This site asks a binder to cover a greasy helical surface while accommodating the charged side chains around it. The target is a CopG-family ribbon-helix-helix protein from a Candidatus Woesearchaeota archaeon, and the binder is a nanobody. Nothing here was made or assayed: the structures and the effects on binding are all predictions.

Target: MNETTQFSLRMDPELIRQVDEEAEQEYKTRTELIKEALMRYLQEKKEKERLKKIAAELWLQGELSESKLRKVLSHEEIQDLSFGKQWIEDVLHDVRR

Starting nanobody: QVQLQESGGGLVQAGGSLTLSCAVSGLTSSIGPMGWFRQAPGKEREFVAAILWFIGITYYTDSVKGRFTISRDNAKNTVFLQMNSLKPEDTAVYYCAAFIRYRSRLSSGSVGISYWGQGTQVTVSS

A model of the two together, with the target as the first chain:
């Protein structure tokens, strides 16, 4: 049995009008279109996160240029990754002595 | 004030499992890498496992690969070490560590500060 949770949204009337126009063109209810859009957004976000991890792993291995990394990660994310790389290298160097 | 609190240690039979937890409190900045270290009596502290928090990339010392798994819970700022197939050689005090980056908008970079927990004893009997 499927569980659902009801909630309400307050949105710009112009945005809702555009949603209703698109839903009509696709033979969907407002609710169906919104659910599909949210599901697509969440799936795309997961795929972006997966791509970020792959790019970071390749860069850490020296197999991806920083310029290509910048196409996937933000400046802040690259700084965090570089910071973490340095700490891990320091930790692994100290332990392997 | 950043504080790390380990839990989950104890006595276990060889071949058994334990899960260690490390909760971080007092954060005013983003978490950097976190990891686990251990120190057996008469030995130097050694690296066990680490995770780069936001990307989730993990590292392990060779002797624990395939037996230990580090993971995180972003919502609780907690890192875990799942220890399986435990051996008497795994007996040690286990320490959680975090490296926290603090950024400055007015200077040329970041400062990293290391924080350590007080340790939790893991004892593996044969």
């Amino acid at each position: 049995m499927n569980e659902t949770t009801q909630f309400s949204l307050r949105m710009d009337p112009e945005l809702i009008r555009q949603v209703d126009e698109e839903a009509e063109q696709e033979y969907k209810t407002r609710t169906e279109l919104i659910k599909e859009a949210l599901m697509r957004y969440l799936q795309e976000k997961k795929e972006k996160e997966r791509l970020k991890k792959i790019a970071a792993e390749l860069w850490l291995q020296g197999e991806l240029s920083e310029s290509k990394l910048r196409k996937v990660l933000s400046h802040e994310e690259i700084q965090d990754l570089s910071f973490g790389k340095q700490w891990i290298e320091d930790v692994l160097h100290d332990v392997r002595r | 004030q950043v504080q790390l609190q380990e839990s989950g240690g104890g006595l276990v039979q060889a071949g058994g499992s334990l899960t260690l937890s490390c909760a971080v409190s007092g954060l005013t900045s983003s978490i950097g890498p976190m990891g686990w270290f251990r120190q057996a009596p008469g030995k130097e502290r050694e690296f066990v496992a680490a995770i780069l928090w936001f990307i989730g990339i993990t590292y392990y010392t060779d002797s624990v690969k395939g037996r230990f798994t580090i993971s995180r819970d972003n919502a609780k700022n907690t890192v875990f070490l799942q220890m399986n197939s435990l051996k008497p050689e795994d007996t040690a005090v286990y320490y959680c560590a975090a490296f926290i980056r603090y950024r400055s908008r007015l200077s040329s970079g970041s400062v990293g500060i290391s924080y350590w927990g007080q340790g939790t004893q893991v004892t593996v009997s044969s």

Numbering runs sequentially along each chain, not by an antibody scheme. The target's Phe83, Trp87, Ile88 and Val91 form a hydrophobic stretch, met by the nanobody's loops and its framework Phe37 and Phe47. CDR2 also covers the target helix from Lys52 to Leu60, while CDR3 reaches the acidic Glu76 and Asp80. Each design is compared with the reference, the best so far, initially the starting nanobody.

## Design 1: R101M

R101M, in CDR3, reduces predicted binding. The arginine forms salt bridges with the target's Glu76 and Asp80 and lies against Gln79 and Phe83. Methionine has length but no charge, and the model cannot place this variant reliably.

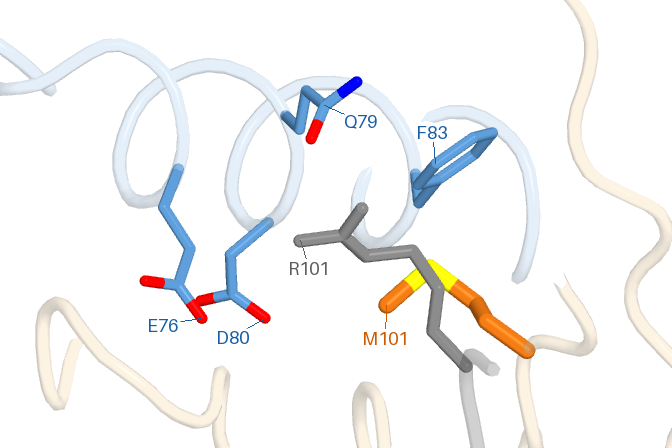
R101M beside target Glu76, Gln79, Asp80 and Phe83, with the old side chain gray, the new one orange and target residues blue. Here and below, any dashes link polar atoms that lie close in one sampled model; the text goes by what most predictions agree on, which may be fewer bonds.

## Design 2: R101V

With R101V, predicted binding is essentially unchanged. Valine keeps only the contact with target Phe83, while the binder's Phe54 picks up Asp80. The salt bridges therefore look dispensable here, and the contacts do not explain why valine fares better than methionine. Arg101 stays.

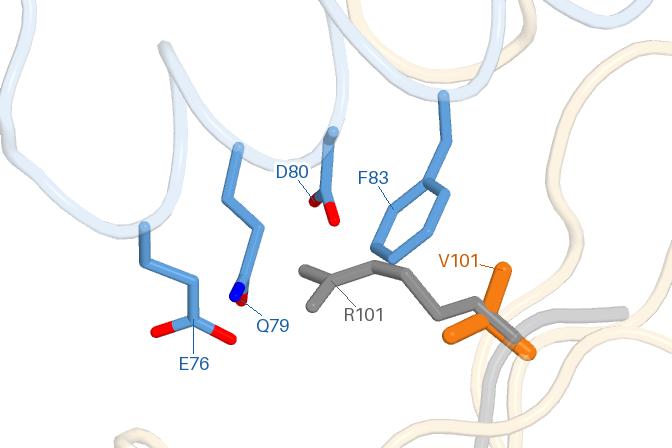
R101V with target Glu76, Gln79, Asp80 and Phe83.

## Design 3: A97E

A97E, at the base of CDR3, makes computed binding go up. Alanine has no lasting target contact, whereas glutamate lies against the target's Trp87, hydrogen-bonds to it and forms a salt bridge with target Arg96. A carboxylate suits the indole NH, which plausibly accounts for the gain. Binder Ala50 also meets Trp87, though contacts with target Ile88 and Val95 thin out. This becomes the reference.

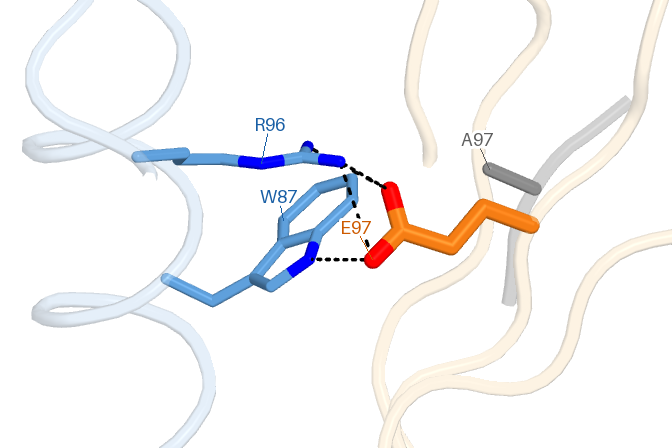
A97E with target Trp87 and Arg96.

## Design 4: S110Y

S110Y, further along CDR3, leaves predicted binding about level. Serine rests on target Phe83, but the larger tyrosine only grazes Glu76 and Gln79, and binder Arg103 loses a hydrogen bond to Gln79. The ring finds no real seat, and Ser110 stays.

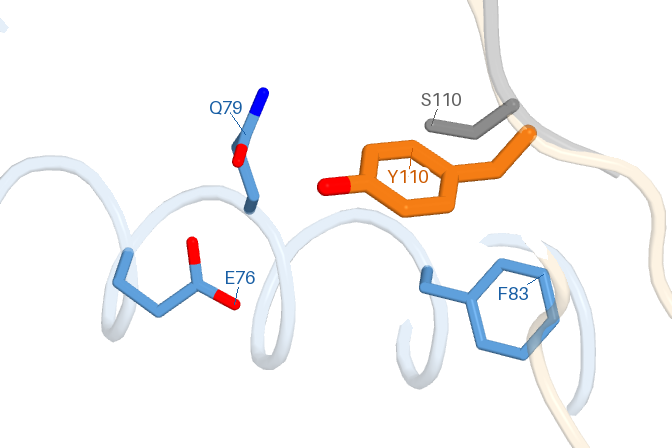
S110Y with target Glu76, Gln79 and Phe83.

## Design 5: P33A + F54N + F99S

The combination P33A + F54N + F99S is more likely to bind, by the model. In CDR1, Ala33 keeps proline's contact with target Trp87 but releases Gly84. In CDR2, position 54 trades a phenyl ring against Glu77 for an amide hydrogen-bonded to Asp80, a more natural partner for an acid. In CDR3, Ser99 still touches Phe83 and Trp87 with much less bulk. The credit cannot be divided, and all three swaps enter the reference.

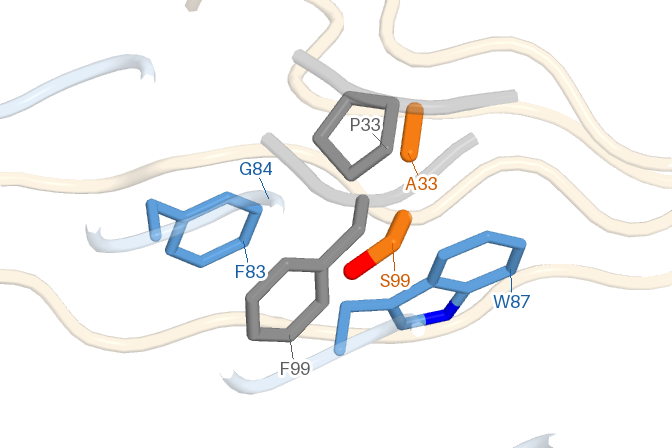
F99S and P33A with target Phe83, Gly84 and Trp87.

## Design 6: N54G + G56L + R101M

Computed binding goes down with N54G + G56L + R101M. Glycine at CDR2 position 54 gives up the hydrogen bond to target Asp80, and Leu56 merely brushes Lys53, as glycine did. Met101 touches Asp80 and Phe83 without salt bridges, although binder Arg103 now pairs with Asp80. The lost polar contacts may contribute, but no swap is isolated.

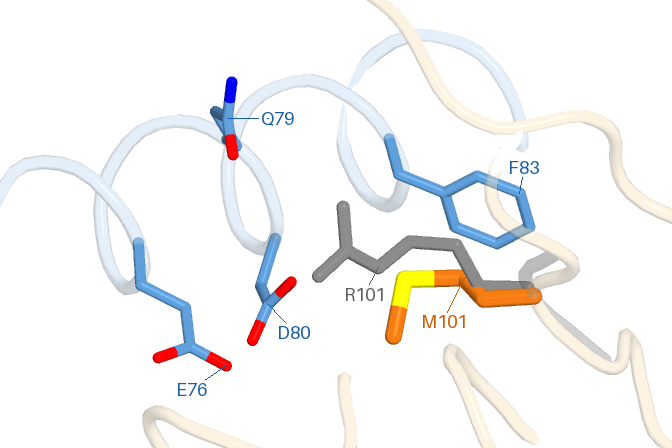
R101M with target Glu76, Gln79, Asp80 and Phe83.

## Design 7: G32F + I57Y + S114A

For G32F + I57Y + S114A, predicted binding is reduced. Phe32 in CDR1 presses on target Asp80, Phe83 and Trp87, where glycine made little contact. Tyr57 in CDR2 exchanges Lys53 for Leu81, and Ala114 in CDR3 moves from the edge of Trp87 to Val91. The whole nanobody shifts, taking its Phe47 off Val91 and Leu92, so the added bulk may be displacing a better fit.

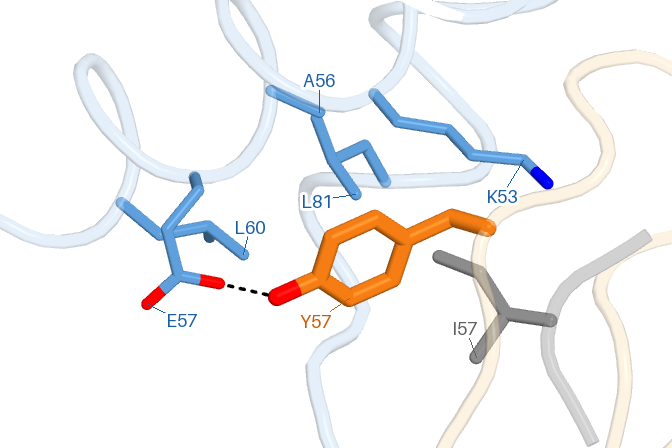
I57Y with target Lys53, Ala56, Glu57, Leu60 and Leu81.

## Design 8: R103L

R103L makes no real difference to computed binding. In the reference this CDR3 arginine only skims target Glu76, and leucine makes no lasting contact, so there seems little to lose. The reference stands.

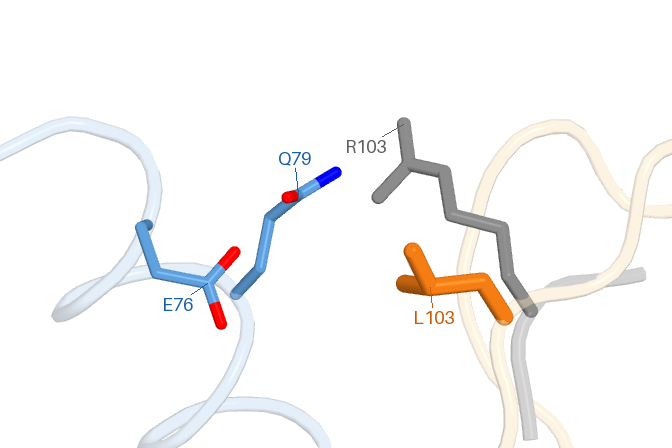
R103L with target Glu76 and Gln79.

## Design 9: G32D + R101T + S114G

G32D + R101T + S114G leaves the nanobody less likely to bind, by the model. Asp32 sits against target Asp80, Phe83 and Gly84, bringing like charges together. Thr101 replaces the salt bridges with a hydrogen bond to Asp80, and Gly114 loses serine's faint touch on Trp87. Binder Ile55 also leaves Lys52 and Lys53. Repulsion is a plausible cause, though the swaps cannot be separated.

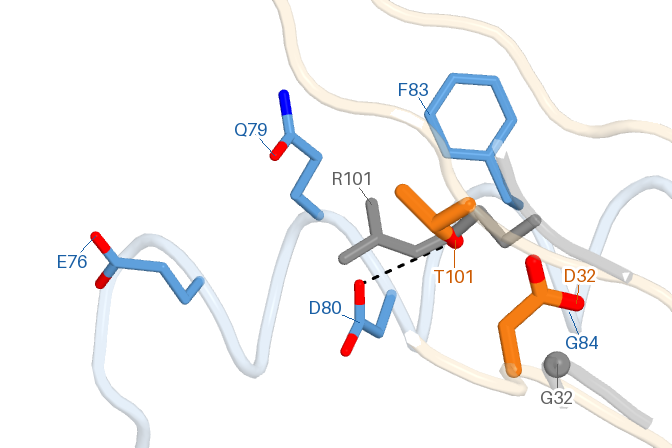
R101T and G32D with target Glu76, Gln79, Asp80, Phe83 and Gly84.

## Design 10: E97V

With E97V, computed binding goes down sharply. Valine still lies against target Trp87 but cannot hydrogen-bond to it. Binder Ser114 takes up that role, apparently without compensating, while Ala50 loses Trp87 and Asn54 loosens on Asp80. Together with the earlier alanine, this suggests that position 97 needs the carboxylate as well as simple contact.

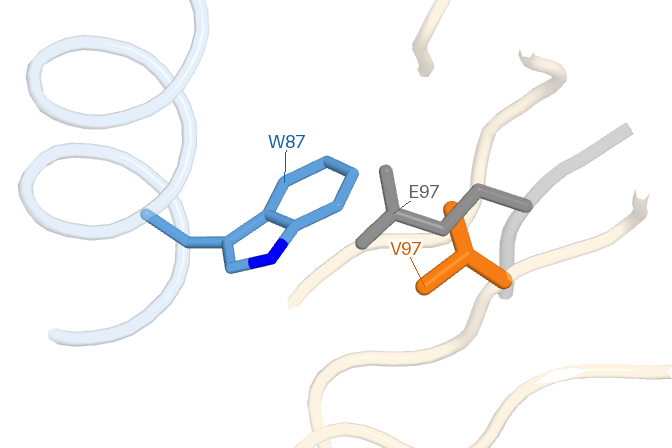
E97V with target Trp87.

## Design 11: G112L

G112L, in CDR3, greatly reduces predicted binding. Leucine settles on target Phe83, which glycine hardly reaches, but binder Ile55 and Ile57 lose Lys53 and Arg101 fits less closely against Asp80. The loop may need glycine's small size or backbone freedom.

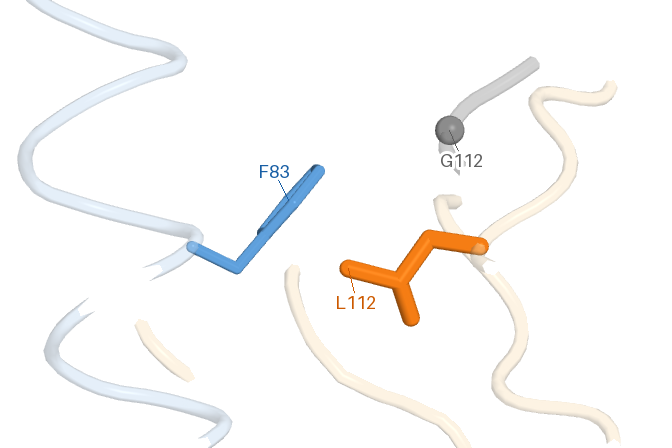
G112L with target Phe83.

## Design 12: R103T

After R103T, predicted binding holds roughly steady. Threonine drops arginine's marginal contact with target Glu76 and gains no lasting replacement. As with leucine, position 103 looks peripheral, and the swap is not kept.

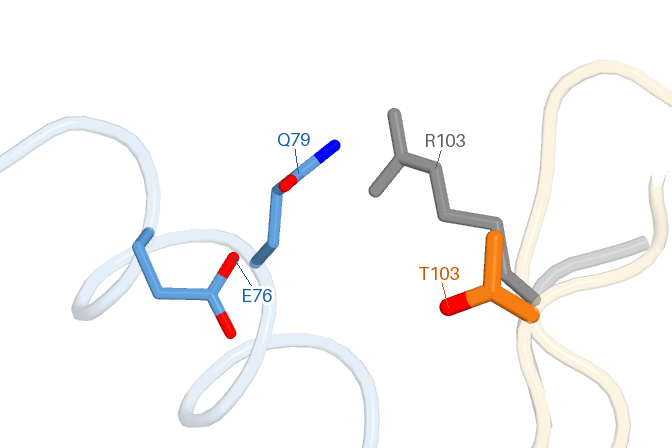
R103T with target Glu76 and Gln79.

## Design 13: A33F

A33F makes the nanobody far less likely to bind, by the model. Alanine touches only target Trp87, while phenylalanine extends to Phe83 and Gly84. Meanwhile binder Ser99 loses Trp87, Asn54 loosens on Asp80 and Ile55 leaves Ala56. The ring probably crowds a space that accommodates alanine or proline.

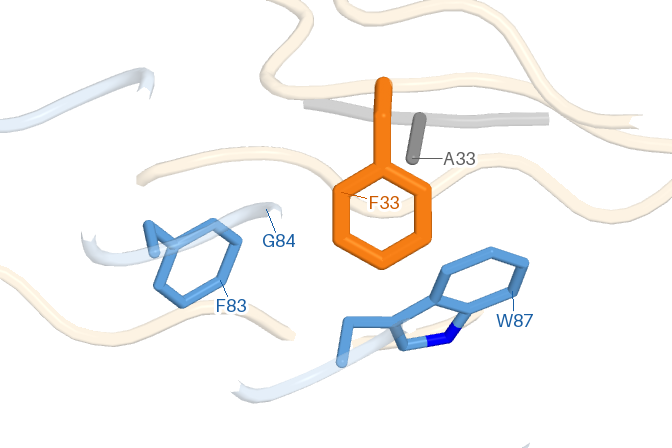
A33F with target Phe83, Gly84 and Trp87.

## Design 14: V111L

Under V111L, predicted binding is about the same. Valine and leucine both just graze target Phe83, so the extra carbon in CDR3 appears to find nothing to fill. Val111 stays.

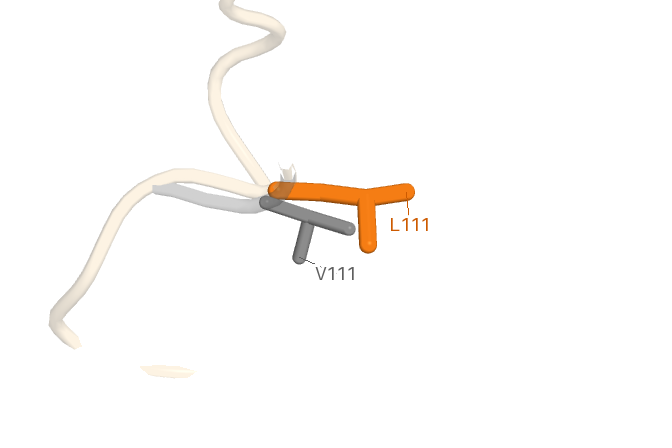
V111L, with no target residue close enough to be drawn.

## Design 15: G32N + I57V + Y59K

G32N + I57V + Y59K sends computed binding steeply down. Asn32 gains firmer contact with target Phe83, but the shorter Val57 loses Lys53. In CDR2, Tyr59 covers target Ile88, whereas lysine only brushes Leu92, and binder Leu52 meets Ile88 instead. Replacing a ring with a charge beside hydrophobic residues is a likely cost, though it is not tested alone.

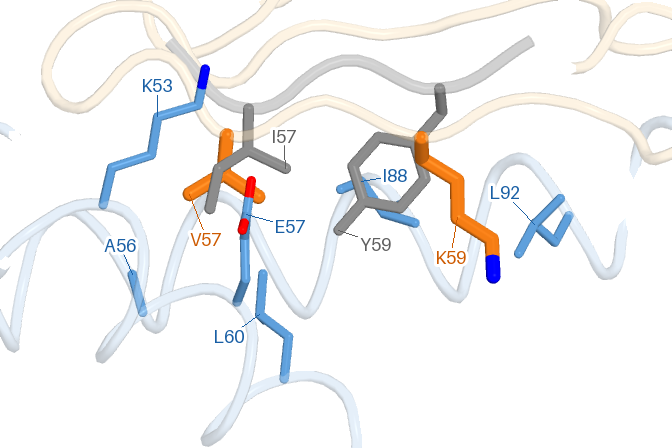
I57V and Y59K with target Lys53, Ala56, Glu57, Leu60, Ile88 and Leu92.

## Design 16: I55K + E97W + R101H

With I55K + E97W + R101H, predicted binding is severely reduced. No reliable pose emerges, so only the old contacts guide interpretation. Lysine replaces a CDR2 isoleucine lying against target Lys52, Lys53 and Ala56, risking repulsion. Tryptophan removes the carboxylate that pairs with Trp87, and histidine is shorter than Arg101 and mostly neutral. Any of these could contribute.

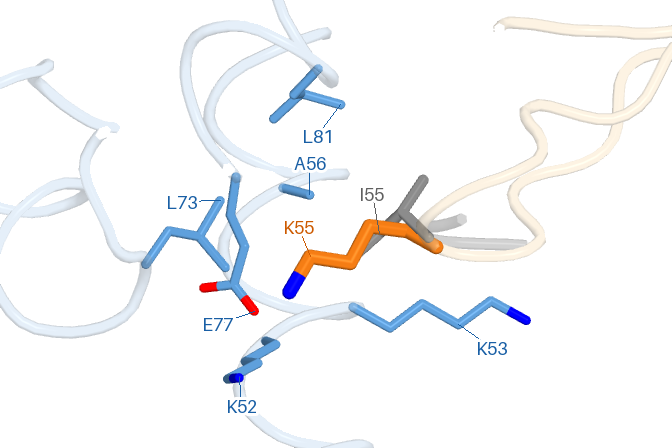
I55K laid onto the reference pose, with target Lys52, Lys53, Ala56, Leu73, Glu77 and Leu81.

## What the target asks of a binder

The best design is design 5, carrying P33A + F54N + A97E + F99S. Its predicted binding is greatly improved over the start, with moderate confidence in the modelled interface.

Final nanobody: QVQLQESGGGLVQAGGSLTLSCAVSGLTSSIGAMGWFRQAPGKEREFVAAILWNIGITYYTDSVKGRFTISRDNAKNTVFLQMNSLKPEDTAVYYCEASIRYRSRLSSGSVGISYWGQGTQVTVSS

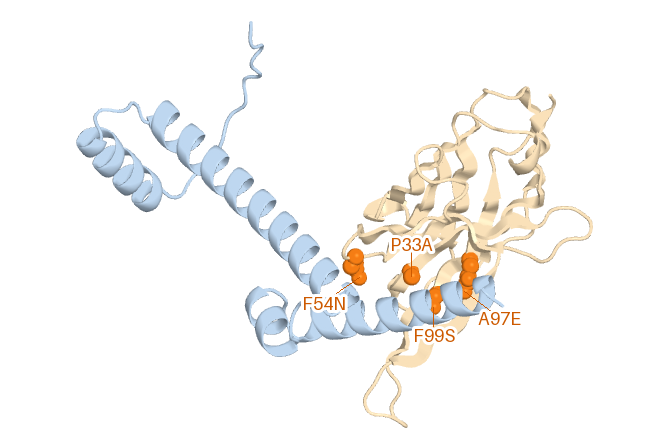
The final complex, with the target pale blue, the binder pale orange and side chains that differ from the start as orange spheres.

The predictions favor a binder built around the target's Trp87. The clearest preference is glutamate at binder position 97, hydrogen-bonded to the indole; its salt bridge to target Arg96 does not persist. Small Ala33 and Ser99 flank the ring and Asn54 pairs with Asp80, a trio supported only as a group.

Binder Ile55 and Ile57 cover the Lys52 to Leu60 helix, while Phe37, Phe47, Leu52 and Tyr59 supply hydrophobic surface from target Gly84 to Leu92. Arg101 complements Glu76 and Asp80, although valine does about as well in the starting background. Positions 103, 110 and 111 tolerate the swaps tried.

The predictions argue against bulk at 33 or 112 and against losing the carboxylate at 97. More tentatively, they disfavor replacing Gly32 or putting lysine at 55 or 59.